Substitutions in a minibinder designed against a RovC-like DNA binding domain

The starting design was an 87-residue minibinder that lay against its target through its second helix and a loop near its N terminus. The target was the T6SS transcription factor RovC-like DNA binding domain-containing protein from Hyphomicrobiales, possibly represented here by a single domain. All structures and outcomes below were predicted computationally, and none has been tested by experiment.

Target sequence: MTPQQRRRFRLMMQAADGHSNGASYRDIAIALYGSKRVAADPWKTSALRDAVIGLVEGATAMIGGGYLQILRHRRRS

Starting design: QNYHFFLFEPLPEDPKDLVKRLENYSKYVKKAAKKMSKKEKKKLRNYLNFKKAFIKMLFEDEDDDEDKEYLEEVIKILEEMIELLKQ

Here is the predicted structure of the unmutated complex.
Amino acid sequence: MTPQQRRRFRLMMQAADGHSNGASYRDIAIALYGSKRVAADPWKTSALRDAVIGLVEGATAMIGGGYLQILRHRRRS
Amino acid sequence: QNYHFFLFEPLPEDPKDLVKRLENYSKYVKKAAKKMSKKEKKKLRNYLNFKKAFIKMLFEDEDDDEDKEYLEEVIKILEEMIELLKQ
């Protein structure tokens, strides 16, 4: 497992927590990247907005069953 | 009521603090499970399984024996909650 993969899963977990609690994508981005980075660009066209949407979609897929691929390489036991 | 495990805040740097946070959450889940529908329990089980998969990845990559022991305890607590929610 790579450091980048571990960071992505951590971010997905945090994004899922925020989304489940009704946080906006902008609020999630502030929590993940800091208010300074989020304010640096207009939100409508921010790369951080796209990143958060992807994290929430990835987390939704993981929660919906994608986690089984991570756990499942031990089918016999 | 919000049944989800809160990781919206930064994760504790010390795995021991993560164990404490999860123990407190487990007490809440035990009480809440009595009021949850079958569908709500399934949703929470899936959410907890996602978190368990992440903690397993941290465990596999952790070199410090003490931290590995705390991560194993986190996994155990998650598994107990998942089993509780199957009832």
């Amino acid at each position: 497992m790579t450091p980048q993969q571990r960071r992505r899963f951590r971010l997905m977990m945090q994004a899922a927590d925020g989304h489940s609690n009704g946080a906006s994508y902008r609020d999630i981005a502030i929590a993940l990247y800091g208010s300074k980075r989020v304010a640096a660009d207009p939100w409508k066209t921010s790369a951080l907005r796209d990143a958060v949407i992807g994290l929430v979609e990835g987390a939704t897929a993981m929660i919906g069953g994608g986690y089984l691929q991570i756990l499942r390489h031990r089918r016999r036991s | 009521q919000n049944y989800h495990f809160f990781l919206f805040e930064p994760l504790p740097e010390d795995p021991k603090d993560l164990v404490k946070r999860l123990e407190n959450y487990s007490k809440y889940v035990k009480k809440a499970a009595k009021k949850m529908s079958k569908k709500e329990k399934k949703k929470l089980r899936n959410y907890l399984n996602f978190k368990k998969a992440f903690i397993k990845m941290l465990f596999e990559d952790e070199d410090d024996d003490e931290d590995k022991e705390y991560l194993e305890e986190v996994i155990k607590i998650l598994e107990e909650m998942i089993e509780l929610l199957k009832q």

In the binder's second helix, Phe50, Ala53, Phe54 and Met57 covered a largely nonpolar target surface that included Phe9, Met13, Ile63, Ile70 and Leu71. Binder Tyr47 and Lys51 made polar contacts with target Asp17, and binder Asp61 paired with target Arg6. From the loop, binder Phe8 rested near target Gly18 and Ala31. Each variant carried one substitution in the binder and was compared with the running best, initially this design.

The first variant, L7S, was a better predicted binder than the start. Leu7, in the binder's loop, had only grazed target Asp17, and serine did the same, but the backbone of neighboring Phe8 gained a hydrogen bond to target Gln14. A small polar residue may suit the surroundings of an aspartate better than leucine and allow the loop to settle differently. This variant became the running best.

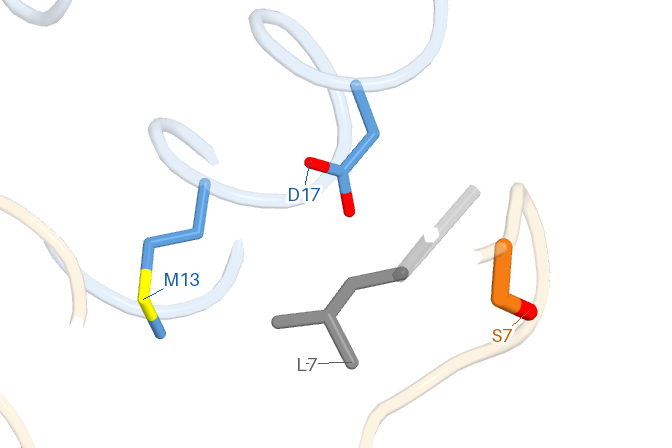
L7S near target Met13 and Asp17, with the old side chain in gray, the new one in orange and target residues in blue. In every panel, a dashed line is a polar contact in that particular model; the discussion ignores those that don't recur across predictions.

With F5L, predicted affinity was essentially unchanged. Neither phenylalanine nor leucine at this loop position held a consistent contact with the target, so the aromatic ring appeared to contribute little that leucine could not. Phe5 was retained.

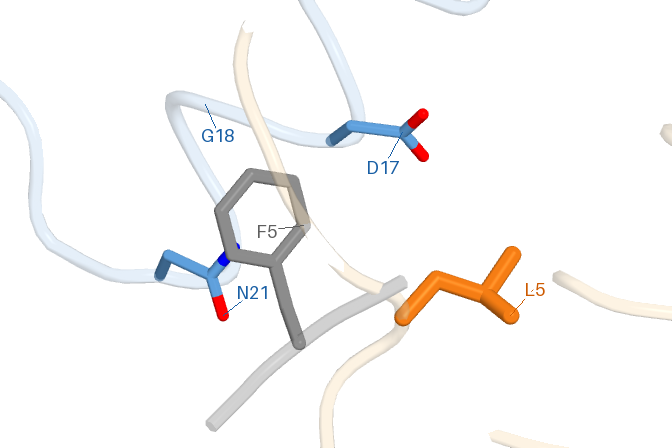
F5L shown with target Asp17, Gly18 and Asn21.

A53G made predicted binding much weaker. Ala53, in the second helix, had fitted against target Tyr67, Ile70 and Leu71, whereas the glycine variant could not be placed on the target with confidence. Glycine removes the methyl group that met this hydrophobic patch and also tends to destabilize helices, and either effect could have contributed. Alanine stayed.

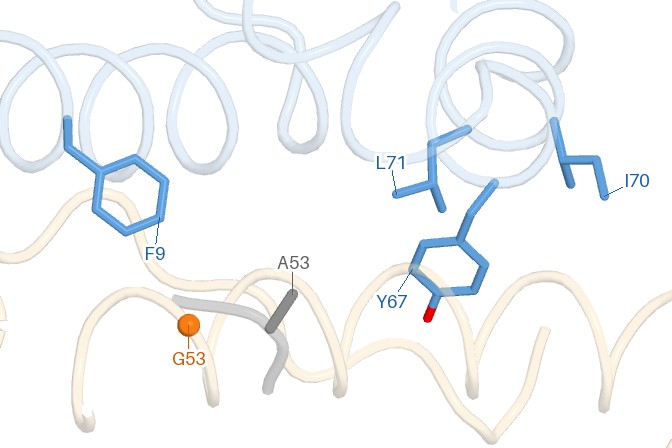
A53G shown with target Phe9, Tyr67, Ile70 and Leu71.

One helical turn further along, K56G gave a poorer predicted binder and was not kept. Lys56 had leaned against target Leu71, and glycine made no lasting contact. Although lysine ends in a charge, its hydrocarbon stem can cover a nonpolar neighbor. The loss of that cover, or the added flexibility of the helix, probably accounted for the decline.

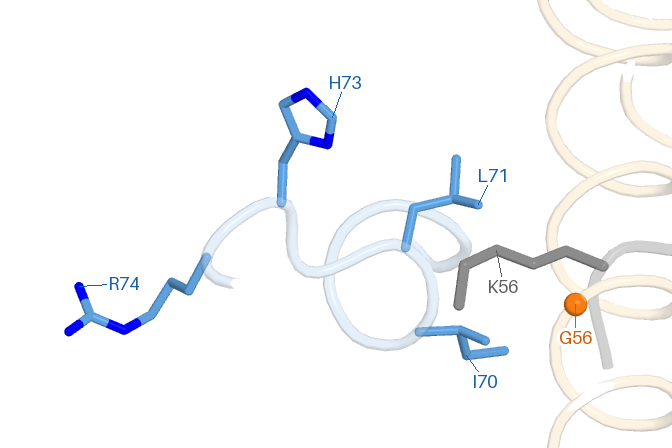
K56G shown with target Ile70, Leu71, His73 and Arg74.

Predicted affinity was lower for L58Q. Leu58, also in the second helix, had lain against target Arg6, and with glutamine the arrangement of the complex became uncertain. An arginine might seem to invite a polar partner, but leucine may have been serving the nonpolar part of that side chain or supporting the binder's own fold. The running best kept leucine.

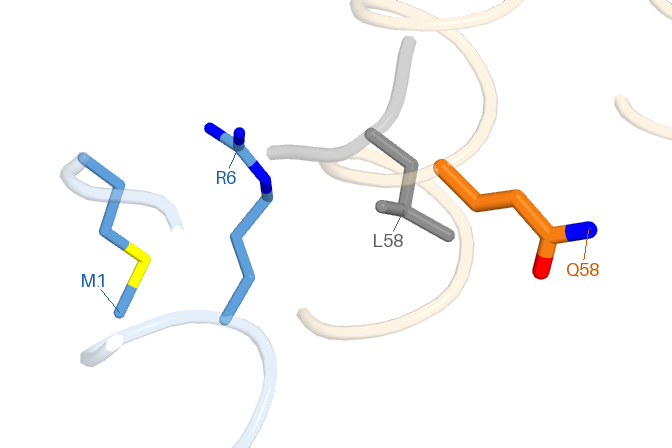
L58Q shown with target Met1 and Arg6.

The I75E variant was a poorer predicted binder. Ile75 sat in the binder's third helix and had no regular contact with the target, and the glutamate variant yielded no reliable binding geometry. Interface contacts therefore did not explain the result. One possibility is that a charge in place of isoleucine disturbed the packing between the binder's helices. The substitution was dropped.

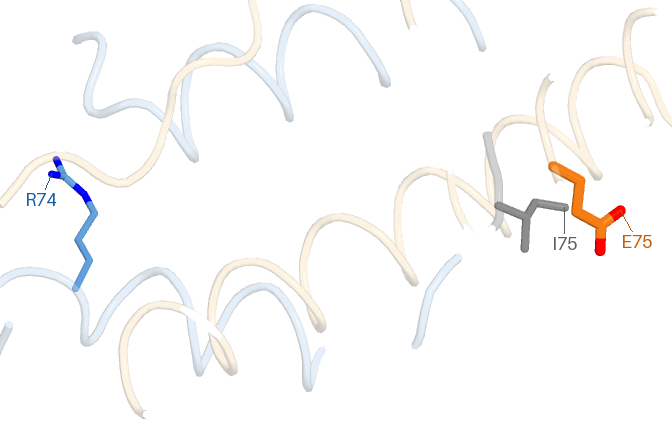
I75E shown with target Arg74.

L11W left predicted binding about where it was. Leu11, in the binder's loop, had contacted target Met13 and formed a backbone hydrogen bond to target Arg10, while tryptophan only brushed Arg10. Binder Phe8 also lost its hydrogen bond to target Gln14 and its contact with Gly18, and binder Glu13 lost a salt bridge to target Arg10. The contacts did not explain why these losses cost so little. The running best was unchanged.

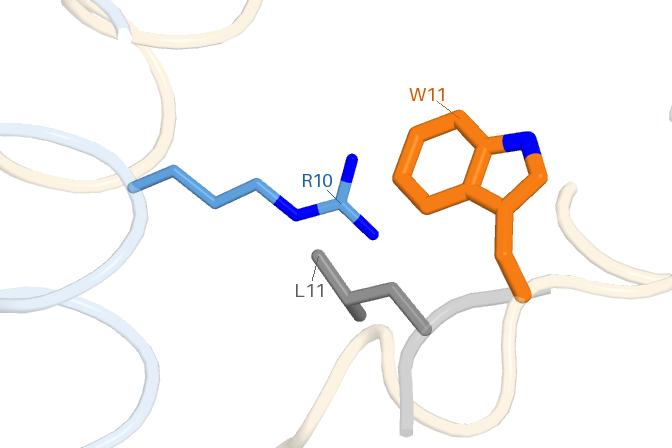
L11W beside target Arg10, with the old binder laid onto the new pose.

At the same position, L11F weakened predicted binding. In place of the leucine's contacts with target Arg10 and Met13, there was no dependable model of the bound state. Bulk alone was an unlikely cause, because the larger tryptophan had been tolerated. Neither aromatic residue improved on Leu11, which was retained.

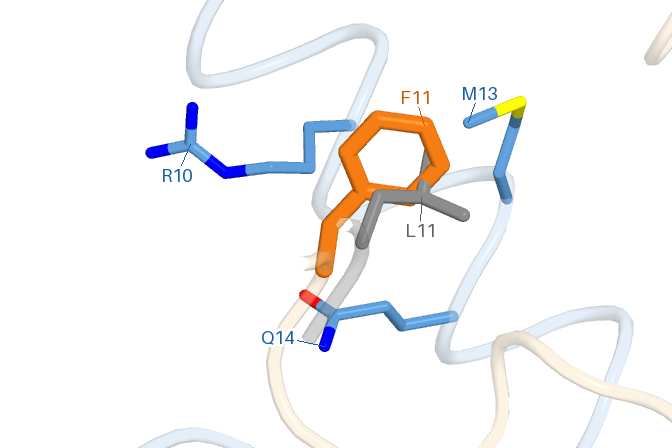
L11F shown with target Arg10, Met13 and Gln14.

K52L raised predicted affinity. Both lysine and leucine at this position in the second helix contacted target Leu71, and the one addition elsewhere was packing between binder Glu13 and target Arg10. The gain may have come from the quality of the contact, since leucine offers Leu71 a fully nonpolar partner and removes a positive charge facing an arginine-rich target. The variant, now carrying L7S/K52L, became the running best.

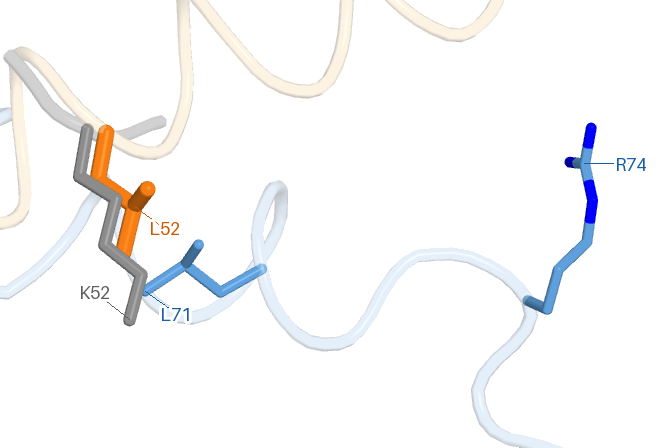
K52L shown with target Leu71 and Arg74.

For N46K, predicted binding was weaker. Asn46, in the second helix, had rested against target Ile63 and Tyr67 and hydrogen-bonded to the tyrosine, but lysine made only glancing contact with either. A backbone hydrogen bond from binder Phe6 to target Asn21 also disappeared, as did the salt bridge from binder Asp61 to target Arg6. The short amide seemed to fit this site in a way that a long, charged side chain could not, and Asn46 stayed.

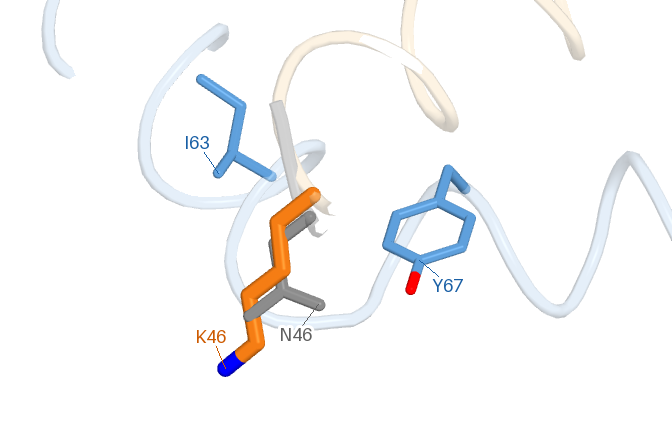
N46K shown with target Ile63 and Tyr67.

F8G produced a far poorer predicted binder. Phe8 had reached from the binder's loop to target Gly18, Ala23 and Ala31 while its backbone bonded to target Gln14, and the glycine variant had no well-defined placement. Small target residues leave room for a large ring to lie close, so phenylalanine plausibly anchored the loop. Glycine would both vacate that space and loosen the backbone. It was not adopted.

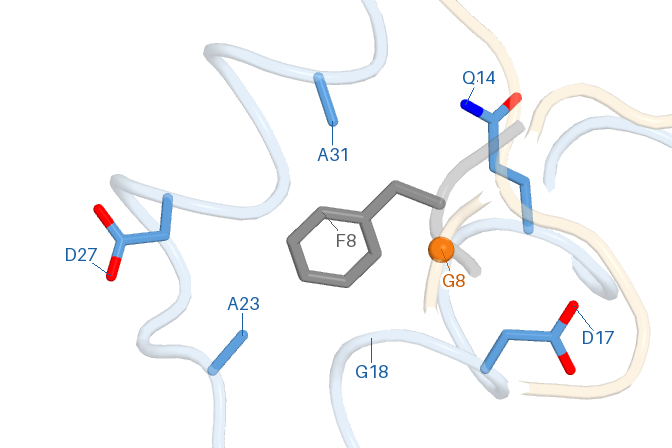
F8G with target Gln14, Asp17, Gly18, Ala23, Asp27 and Ala31, the variant laid onto the earlier design's pose.

Predicted affinity fell with M57A. From the second helix, Met57 had spanned target Met1, Phe9 and Ile70, whereas alanine made only faint contact with target Met1 and Arg74. Binder Phe50 also lost its contact with target Phe9. Because alanine is well suited to helices, the likelier cause was the loss of a long, flexible side chain that filled this hydrophobic region. Methionine was kept.

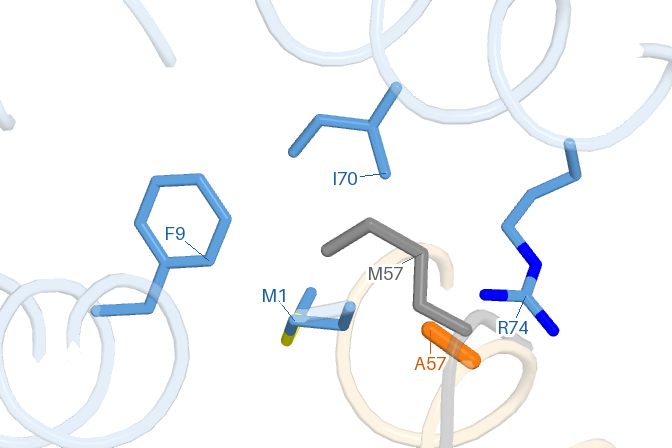
M57A shown with target Met1, Phe9, Ile70 and Arg74.

K56Y gave stronger predicted binding. Lys56 had been in contact with target Leu71, and tyrosine touched both Leu71 and target Arg74, though only lightly, so more extensive packing did not explain the gain. An uncharged aromatic ring may be a better neighbor for arginine than lysine is. Together with K56G, this suggested that the position benefited from a substantial side chain but did not need a positive charge. The running best became L7S/K52L/K56Y.

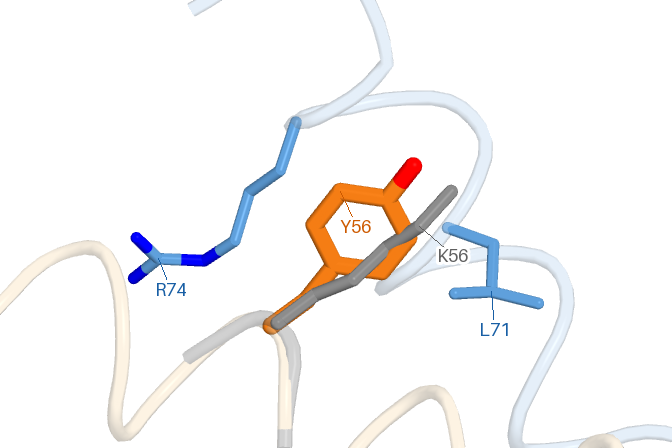
K56Y shown with target Leu71 and Arg74.

With K51R, predicted affinity was much lower. Arginine preserved both interactions of Lys51 in the second helix, the contact with target Met13 and the salt bridge to target Asp17. The differences lay in the binder's loop, where Asn2 gained a hydrogen bond to target Asn21 but His4 lost contact with it. Binder Leu11 and Glu13 also lost their hydrogen bond and salt bridge to target Arg10. The broader guanidinium group may have displaced the loop, although L11W had lost some of the same contacts without penalty, leaving the size of the drop unexplained. Lys51 was retained.

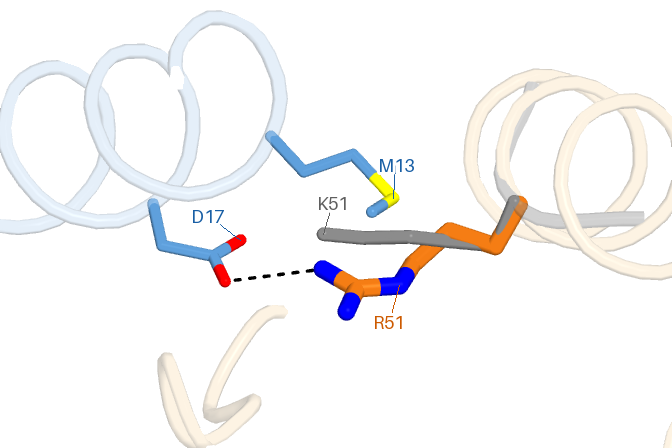
K51R shown with target Met13 and Asp17.

The Y47V variant was a much poorer predicted binder. Tyr47, in the second helix, had contacted target Ala16, Asp17 and Ile63, hydrogen-bonding to Asp17 and to the backbone of both Ala16 and Asp17. Valine scarcely reached Asp17 or Ile63. Binder His4 lost its contact with target Asn21 and binder Asn46 its hydrogen bond to target Tyr67, and a new salt bridge from binder Glu60 to target Arg74 did not compensate. The site apparently relied on tyrosine's reach and hydroxyl group, both of which valine lacks. Tyrosine stayed.

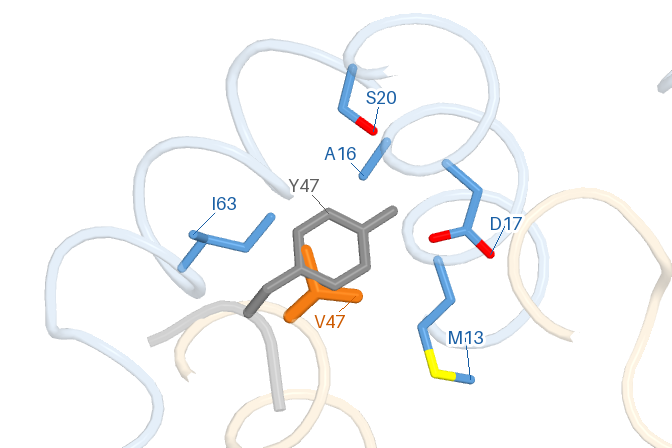
Y47V shown with target Met13, Ala16, Asp17, Ser20 and Ile63.

E9G resulted in a better predicted binder. Glu9, in the binder's loop, had been in marginal contact with target Gln14, and glycine made no persistent contact at all. The surrounding loop rearranged, however. Binder Phe5 met target Ser20, and binder Ser7 settled against target Asp17 and hydrogen-bonded to Asn21. Meanwhile binder His4 left target Asn21, and binder Phe8 left target Gly18 and Ala23. The backbone freedom of glycine may have allowed a more favorable fit, and the substitution was carried forward.

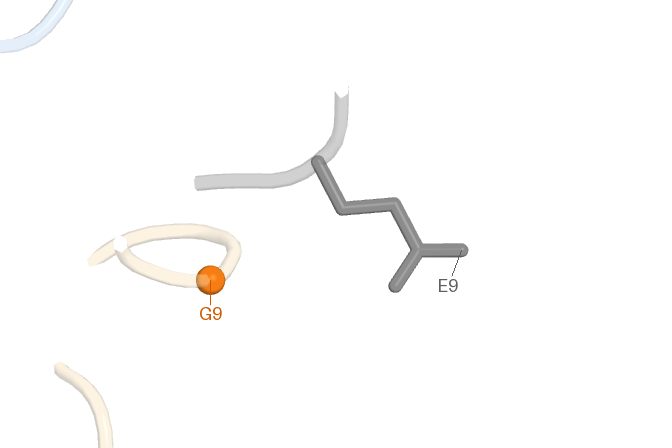
E9G with the old binder laid onto the new pose, with no target residue close enough to be drawn.

The best design overall was L7S/E9G/K52L/K56Y. Its predicted binding was far stronger than that of the starting design, and its interface was modelled with confidence.

Final design: QNYHFFSFGPLPEDPKDLVKRLENYSKYVKKAAKKMSKKEKKKLRNYLNFKLAFIYMLFEDEDDDEDKEYLEEVIKILEEMIELLKQ

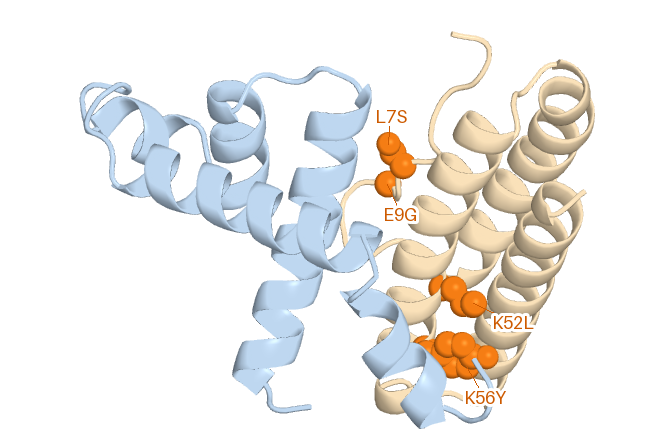
The whole final complex, with the target in pale blue, the binder in pale orange and side chains that differ from the start as orange spheres.

Against this target, the predictions favored a helix that covered the hydrophobic surface running from target Phe9 and Met13 to Ile63, Ile70 and Leu71. Binder Phe50 and Phe54 occupied its center, although neither was varied. Around them, the preferred side chains were alanine at binder position 53, a long nonpolar residue at 57, and leucine at 52 and tyrosine at 56 in place of lysines near target Leu71. Polar recognition was specific, favoring binder Tyr47 and Lys51 at target Asp17 and binder Asn46 at target Tyr67. Binder Glu60 and Asp61, also never varied, paired with target Arg74 and Arg6.

In the binder's loop, the predictions favored keeping Phe8, which finally lay against target Met13, between a small polar residue at 7 and glycine at 9. They argued against glycine at 8, 53 or 56, shorter side chains at 47 or 57, lysine at 46, phenylalanine at 11 and polar replacements for Leu58 or Ile75. Arginine at 51 was also disfavored, even though it preserved the charge and the salt bridge.